# A nanobody against parvalbumin

Our target was parvalbumin: MAITDFLAASDITSAINACQAKDSFSPKTFFATVGLSKKSPPEIEKVFRILDQDKSGFIEQDELQLFLQNFSKGARTLTAAETRAFMMAGDMDGDGKIGWEEFSNLVNSS

The starting nanobody, numbered sequentially along its chain: EVQLVESGGGLVQPGGSLTLSCAASGFKGRPLYMAWYRQAPGKKRELVAGIFSNDVTYYMDSVKGRFTISRDNAKNSVYLQMNSLRAEDTAVYYCAAVASGDHASFYWGQGTLVTVSS

Modelled complex:
Amino acid sequence: MAITDFLAASDITSAINACQAKDSFSPKTFFATVGLSKKSPPEIEKVFRILDQDKSGFIEQDELQLFLQNFSKGARTLTAAETRAFMMAGDMDGDGKIGWEEFSNLVNSS
Amino acid sequence: EVQLVESGGGLVQPGGSLTLSCAASGFKGRPLYMAWYRQAPGKKRELVAGIFSNDVTYYMDSVKGRFTISRDNAKNSVYLQMNSLRAEDTAVYYCAAVASGDHASFYWGQGTLVTVSS
């Protein structure tokens, strides 16, 4: 099951292109551009489960560093600063990982 | 060498307003991300609001519409405007920052107390 089953390839291309510059990534902007913030909660959860590669129930820092590659295999890795900022924005209770509720909040934050 | 210094905390009545400030010093560049956290007695520290260097903001649900985070990139400072304060907003508020670049360095301030008394 690939993310392109849930998200338009053109939206993925636009979102990746918009954050190609080092330190230009932010979660809210990416989720809006890729079309995820317009999806239903079940669709967002399916994407979360794809990002949770080791099926621990949480997205961890090493998985976040490779975040963009889940959407396009040739995409860059996030910088350490981008990865940390993403983790800090998502990890609301300070446990060092992002669960489903925290991920849903990041996608839908406004 | 790197320091985050919070100010602006105090005692306020329910429905009142406060502005918190956080001055960052010792950074060589502009932090990628700055945020406010809070911790009430007996509770875990929680994210209140965050702001990226491109001014994209994040808020916890309970403060949306009441709190506004902003930053002054020239001063490496972040602010939290808190309106319509409630008793449950009582906490020590902490500033945090992530340095830009390849290091995952982040820094915390010492905190400033906000008390909302009924």
């Amino acid at each position: 099951m690939a993310i392109t089953d849930f998200l338009a390839a053109s939206d993925i291309t636009s979102a990746i292109n918009a954050c190609q510059a080092k330190d230009s990534f932010s979660p809210k902007t990416f989720f809006a551009t890729v079309g995820l913030s317009k999806k239903s909660p079940p669709e967002i959860e399916k994407v979360f489960r794809i990002l949770d590669q080791d099926k621990s129930g949480f997205i961890e820092q090493d998985e976040l560093q490779l975040f963009l590659q889940n959407f396009s295999k040739g995409a860059r890795t996030l910088t350490a600063a981008e990865t940390r900022a993403f983790m800090m924005a998502g990890d609301m209770d300070g446990d060092g990982k992002i669960g489903w509720e925290e991920f849903s909040n990041l996608v839908n934050s406004s | 060498e790197v320091q985050l210094v919070e100010s602006g905390g105090g005692l306020v009545q329910p429905g009142g307003s406060l502005t918190l400030s956080c001055a960052a010093s010792g950074f060589k560049g502009r932090p990628l991300y700055m945020a406010w956290y809070r911790q009430a007695p007996g509770k875990k520290r929680e994210l209140v609001a965050g702001i990226f260097s491109n001014d994209v903001t994040y808020y916890m649900d309970s403060v949306k519409g009441r709190f506004t985070i902003s930053r002054d990139n020239a001063k490496n400072s972040v602010y939290l405007q808190m309106n319509s304060l409630r008793a449950e907003d009582t906490a020590v508020y902490y500033c945090a920052a992530v340095a830009s670049g390849d290091h995952a360095s982040f820094y915390w301030g010492q905190g400033t107390l906000v008390t909302v008394s009924s």

Every structure and outcome here was computed, not measured.

## The CDR2 loop

We began in the binder's CDR2 with Phe52Tyr, which ranked lower than the starting design. The mutation added only a hydroxyl to the ring. Neither version could be placed reliably on the target, so we had no contacts to explain the drop.

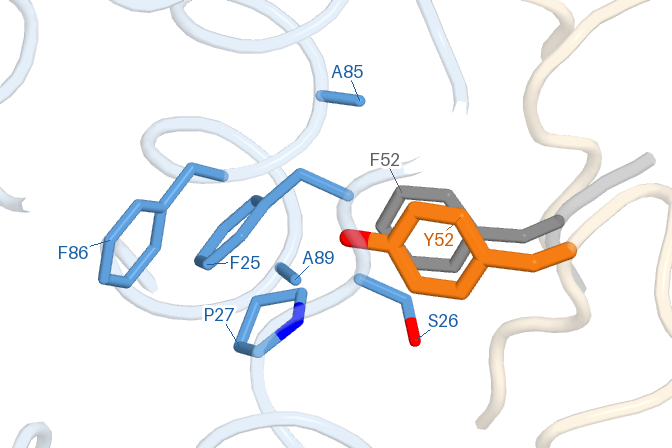
Phe52Tyr, with the old side chain gray, the new one orange, and target residues including Ser26, Pro27, Ala85 and Ala89 blue. Each close-up shows one of several predicted models, with close polar atoms joined by dashes; the text follows the consensus of the predictions, so the two can differ.

Round two, Val56Thr in the same loop, made binding far more likely, by the model. There was now a credible complex, in which threonine hydrogen-bonded to the target's Ser26 and rested against its Lys28. Threonine is about valine's shape, with a hydroxyl replacing a methyl, so polarity probably made the difference. This became the best design so far.

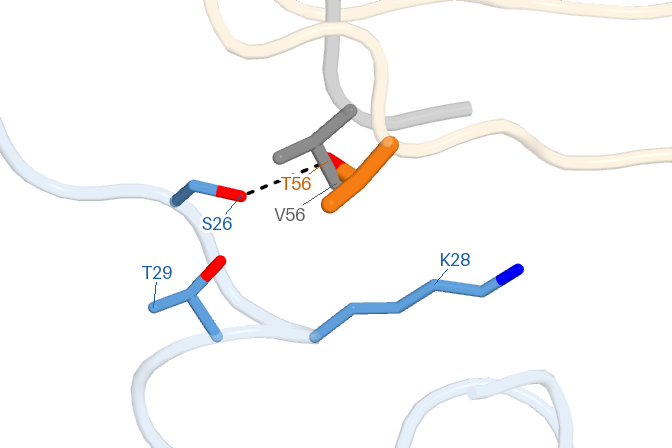
Val56Thr beside the target's Ser26, Lys28 and Thr29.

On that background came Phe52Val, with a large negative predicted effect. The phenyl ring had lain against the target's Ser26, Pro27, Ala85 and Ala89, bridging two separate stretches of chain. With valine, the binder's placement became uncertain again, perhaps because this side chain was too short to span them.

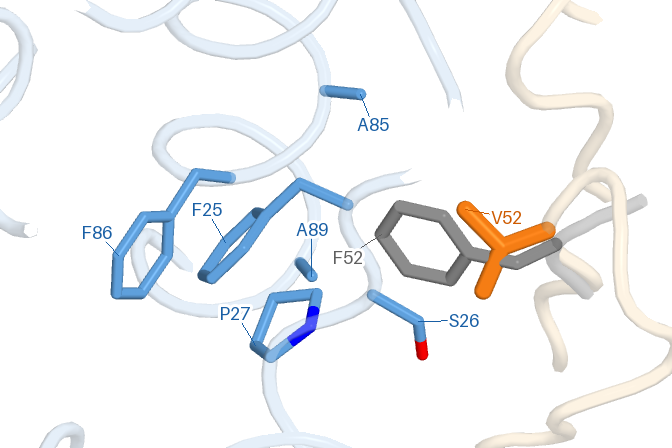
Phe52Val among target residues Ser26, Pro27, Ala85 and Ala89.

## Across the three binding loops

Round four took us to CDR3, where Ala99Ser left the ranking essentially unchanged. Alanine only grazed the target's Ala81, and so did serine. The added hydroxyl apparently had little to do, and alanine stayed.

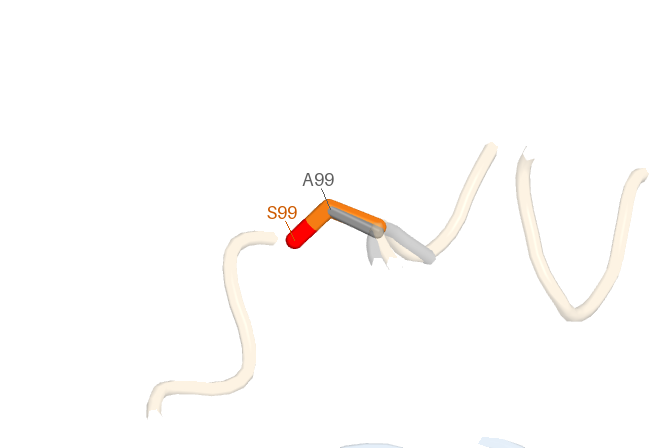
Ala99Ser, with no target residue near enough to draw.

Back in CDR2, Thr56Ile ranked far lower than the best design so far. Isoleucine could not offer threonine's hydrogen bond to the target's Ser26, and no dependable binding arrangement emerged. Recall that valine had fared similarly: this spot beside the target's Lys28 seemed to disfavor purely hydrocarbon side chains.

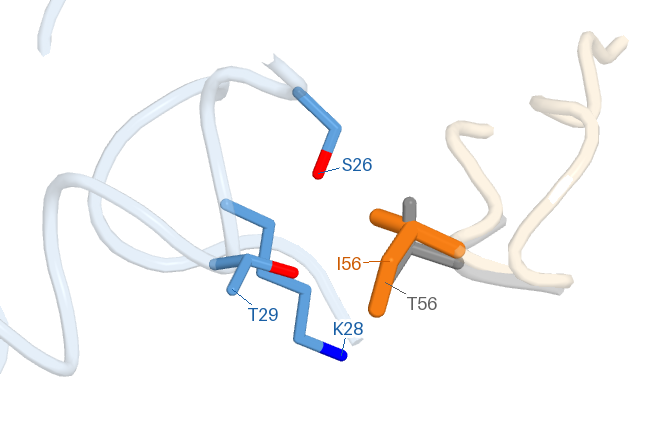
Thr56Ile with target residues Ser26, Lys28 and Thr29.

Next was Leu32Lys in CDR1, which the model judged far less likely to bind. Leucine had nestled against Ala81, Glu82 and Ala85 on a target helix, whereas the lysine variant had no clear placement. You might expect that glutamate to welcome a lysine, but putting a charge against the alanines may have cost more.

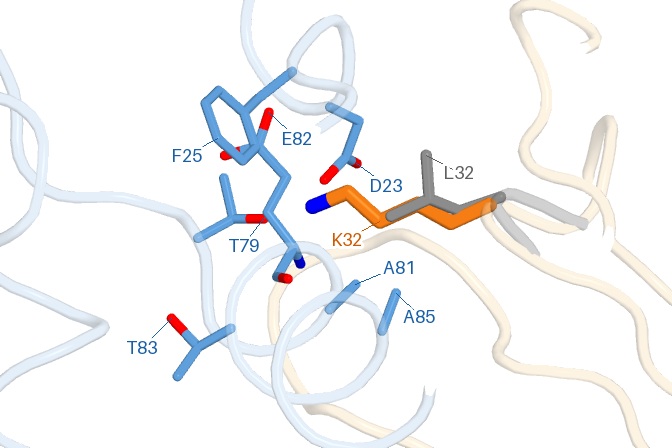
Leu32Lys laid onto the earlier design's pose, near the target's Ala81, Glu82 and Ala85.

In round seven, Ser100Lys in CDR3 had a neutral predicted effect. Serine had just brushed the target's Asp23, and the longer lysine leaned against it. Despite the opposite charges, no salt bridge appeared, and the mutation was not kept.

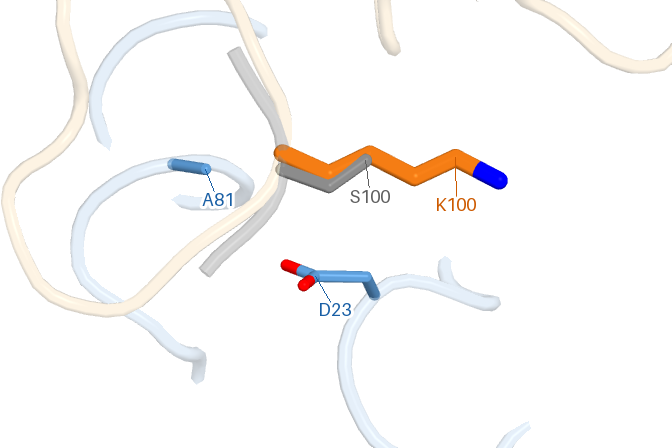
Ser100Lys with the target's Asp23 and Ala81.

One position along, Gly101Thr also ranked about level. Glycine had used its backbone to hydrogen-bond to the target's Asp23, while threonine merely skimmed the target's Ala81. That bond therefore looked dispensable, although with nothing gained, glycine remained.

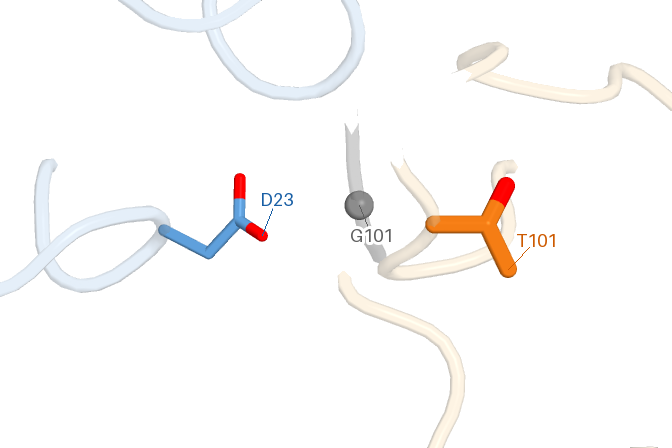
Gly101Thr next to the target's Asp23.

Round nine brought Ser53His in CDR2, and the predicted effect was positive. Serine had made no lasting contact. Histidine reached the target's Ser24, lying against it and hydrogen-bonding to its backbone, so a larger polar side chain seemed to suit this target loop. Notice that the binder's Thr56 lost its bond to the target's Ser26, which was evidently not essential here. We carried His53 forward alongside Thr56.

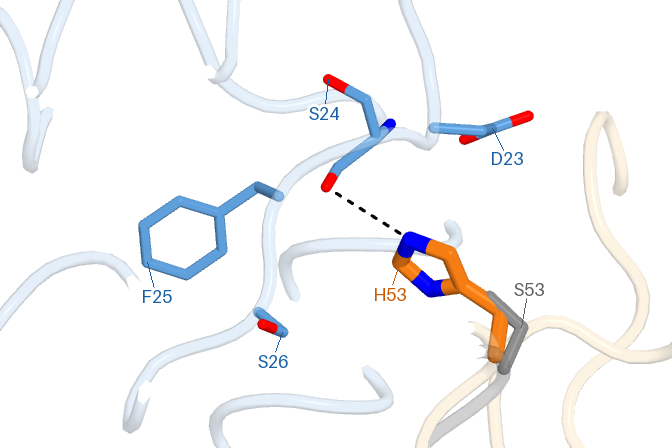
Ser53His beside target residues Asp23, Ser24, Phe25 and Ser26.

Then Asp102Glu, in CDR3, made no real difference to the ranking. Aspartate had been at the edge of contact with the target's Ala80 and Ala81, and glutamate found no consistent partner. With the charge preserved, there was probably little to lose. Aspartate stayed.

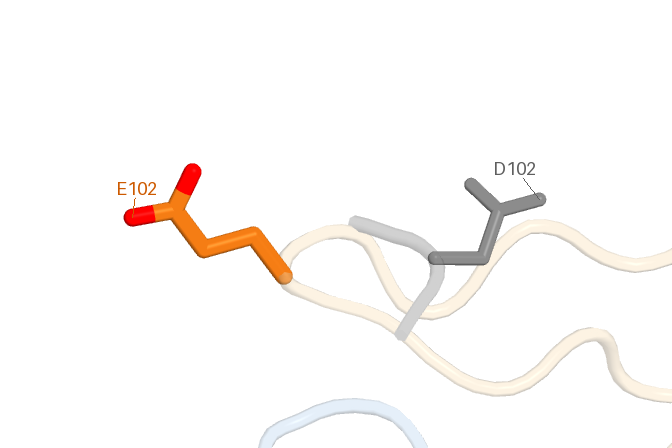
Asp102Glu, with the old binder laid onto the new pose and no target residue close enough to draw.

## Where CDR2 met the target

Round eleven, Phe52Ile, ranked far lower. Isoleucine still touched the target's Pro27 and Ala85, but no longer its Ser26 or Ala89. The neighbors shifted too: the binder's His53 and Asn54 lost their hydrogen bonds, while its Asp55 and Thr56 gained bonds to the target's Thr29 and Ser26, respectively. Being hydrophobic was apparently not enough, and the flat ring may have helped seat the whole loop.

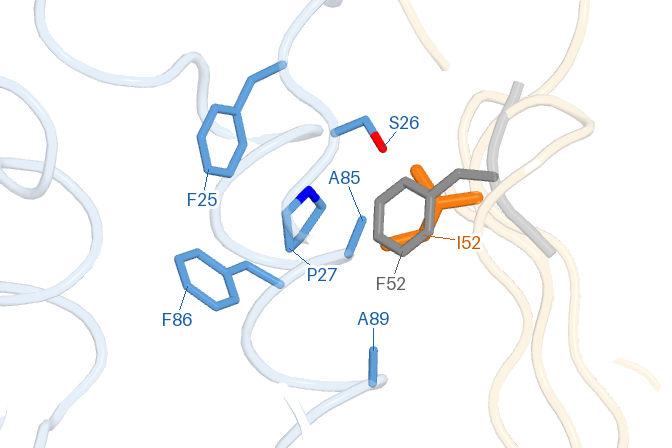
Phe52Ile amid the target's Ser26, Pro27, Ala85 and Ala89.

Further along CDR2, Tyr58Glu had a strongly negative predicted effect. Tyrosine had hydrogen-bonded to the backbone of the target's Lys28 and pressed against that residue, Leu106 and Ser109. Glutamate made only glancing contact with the target's Ala89, Leu106 and Ser109, and the binder's His53 lost its hydrogen bond. A shorter, charged side chain was presumably a poor cover for this partly nonpolar patch.

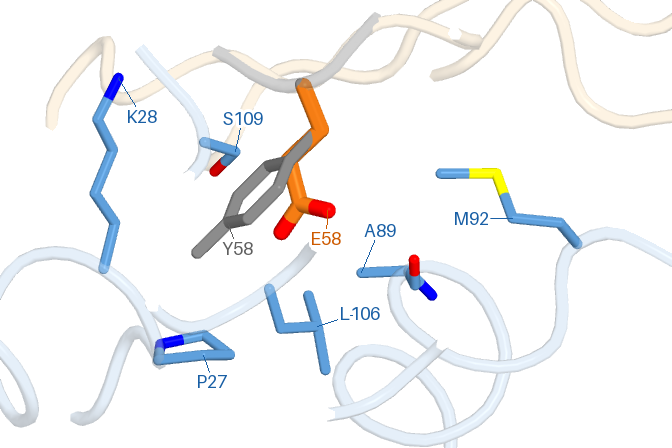
Tyr58Glu with target residues including Lys28, Ala89, Leu106 and Ser109.

What about Tyr58Trp? It ranked lower than the best design so far, though the loss was smaller. Tryptophan kept the packing against the target's Leu106 and Ser109, but left Lys28 and hydrogen-bonded to the target's Ala89 backbone instead. An aromatic ring seemed to do part of the job, with tyrosine's shape and hydroxyl fitting better.

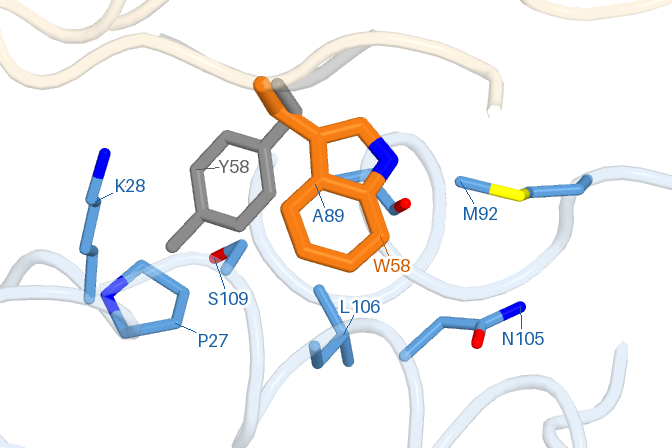
Tyr58Trp near the target's Lys28, Ala89, Leu106 and Ser109.

With Phe52Ala in round fourteen, modelled binding became far less likely. A lone methyl replaced the ring that had reached from the target's Ser26 and Pro27 to its Ala85 and Ala89, and the complex could no longer be predicted with confidence. That fitted the idea of a space needing to be filled.

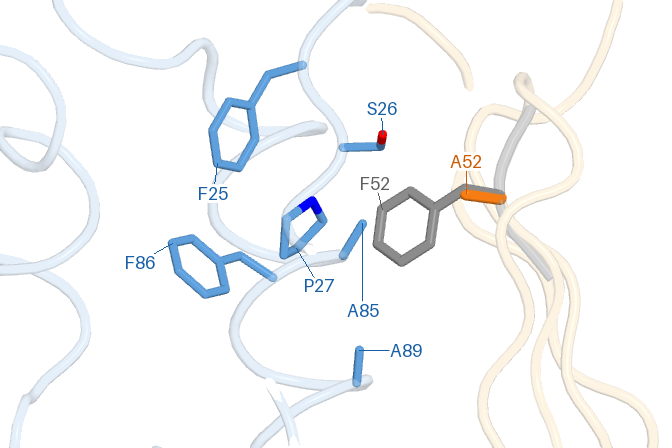
Phe52Ala laid onto the earlier design's pose, among target residues Ser26, Pro27, Ala85 and Ala89.

Asn54Gln followed, and it ranked far lower. Asparagine had hydrogen-bonded to the target's Ser26 and Thr29, whereas glutamine bonded to the target's Ser24 backbone. The binder's His53 left that serine for the target's Asp23 backbone. Its Thr56 regained the bond to Ser26 and its Tyr58 met the target's Pro27, without making up the loss. The same amide, one carbon further out, apparently disrupted a closely spaced polar network.

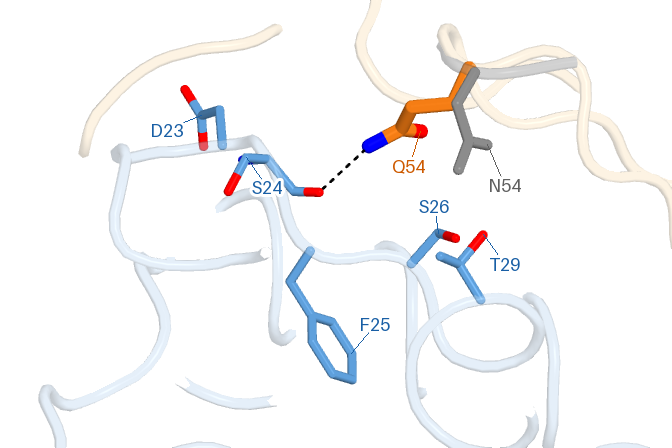
Asn54Gln with the target's Asp23, Ser24, Ser26 and Thr29.

## The target's helical face and its edges

In round sixteen, Tyr33Thr in CDR1 left the predicted likelihood of binding about the same. Threonine retained contact with the target's Ala85 and Met88 but gave up Ala89. Elsewhere, the binder's Leu47 also left that alanine, its Tyr58 let go of the target's Lys28, and its Ala104 picked up the target's Ala81. The contacts did not explain why those losses cost so little. We retained tyrosine.

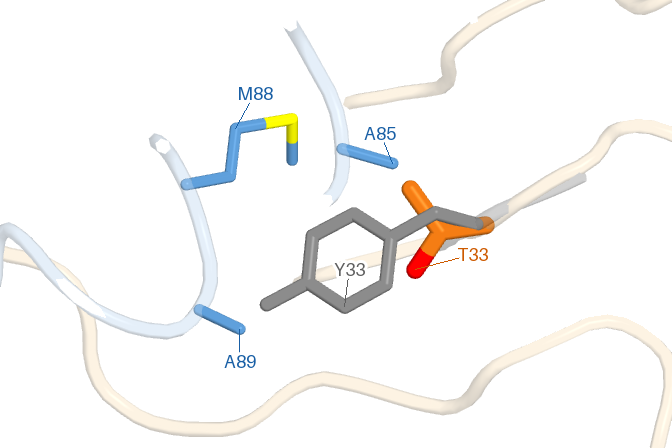
Tyr33Thr facing target residues Ala85, Met88 and Ala89.

At the end of CDR2, Tyr59Arg ranked much the same as the best design so far. A faint contact with the target's Asn105 gave way to faint ones with its Ser109 and Ser110. This position looked peripheral, and the mutation was set aside.

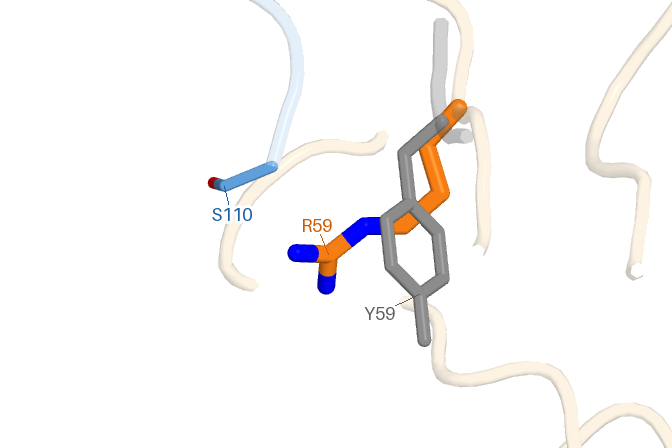
Tyr59Arg near the target's Ser110.

Returning to CDR1, we saw no appreciable predicted effect from Leu32Tyr. Like leucine, tyrosine sat against the target's Asp23, Ala81, Glu82 and Ala85, and it added a hydrogen bond to the target's Phe25 backbone. Taken with the lysine result, this suggested that uncharged bulk mattered more here than an extra bond. Leucine stayed.

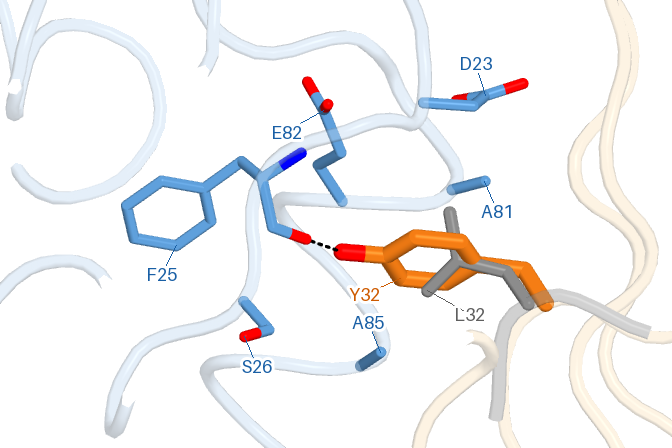
Leu32Tyr with target residues Asp23, Phe25, Ala81, Glu82 and Ala85.

Round nineteen, Phe106Glu in CDR3, ranked higher. Phenylalanine had rested on the target's Arg84 and Met88, and glutamate instead formed a salt bridge with that arginine. The binder's Ala104 replaced its Val98 against Arg84, while its framework Trp108 took up contact with Met88. Pairing the charge probably helped, with neighbors supplying the packing. We kept this mutation.

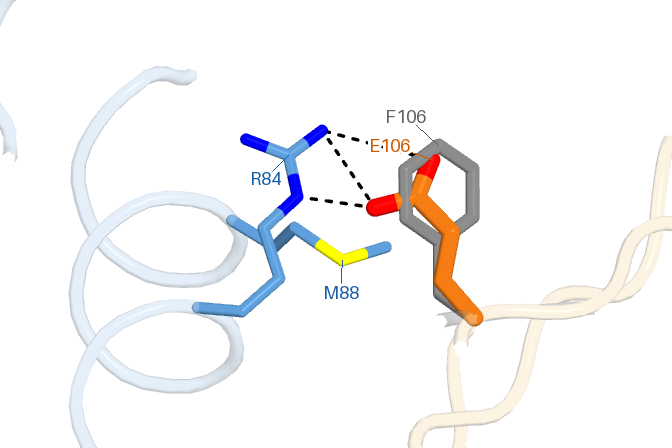
Phe106Glu beside the target's Arg84 and Met88.

## The whole interface

The best design overall combined Ser53His, Val56Thr and Phe106Glu. It ranked far higher than the start, and its interface was predicted with confidence.

Its sequence: EVQLVESGGGLVQPGGSLTLSCAASGFKGRPLYMAWYRQAPGKKRELVAGIFHNDTTYYMDSVKGRFTISRDNAKNSVYLQMNSLRAEDTAVYYCAAVASGDHASEYWGQGTLVTVSS

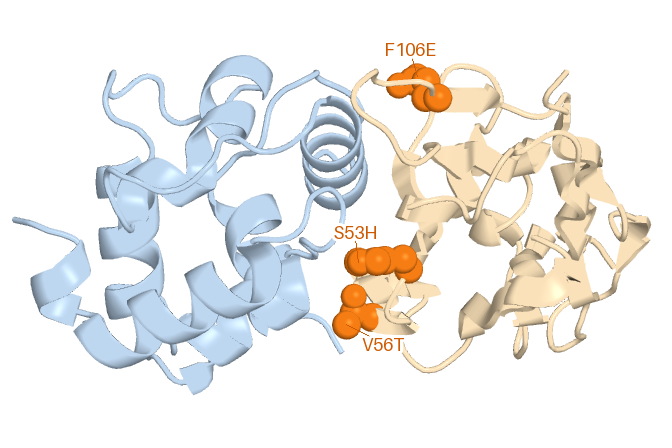
The final complex, with parvalbumin pale blue, the binder pale orange, and side chains that differ from the start as orange spheres.

So what did parvalbumin want from a binder? In CDR2, the predictions favored phenylalanine at 52, bridging the target's Pro27 and the alanines of a helix, and tyrosine at 58, against the target's Lys28 and Leu106. Between those rings they favored polar side chains of particular lengths: histidine at 53, asparagine at 54 and threonine at 56.

Along the helix, they favored a bulky, uncharged residue at binder position 32, either leucine or tyrosine, and glutamate at 106, opposite the target's Arg84. The binder's framework Tyr37, Leu47 and Trp108 also met the target around Met88, but were never varied. The mutations tried at binder positions 33, 59 and 99 through 102 made little difference.

The things to avoid, by these predictions, were shrinking the ring at 52 or, on less structural evidence, adding a hydroxyl to it; lengthening the amide at 54; and placing valine or isoleucine at 56, glutamate or tryptophan at 58, or lysine at 32.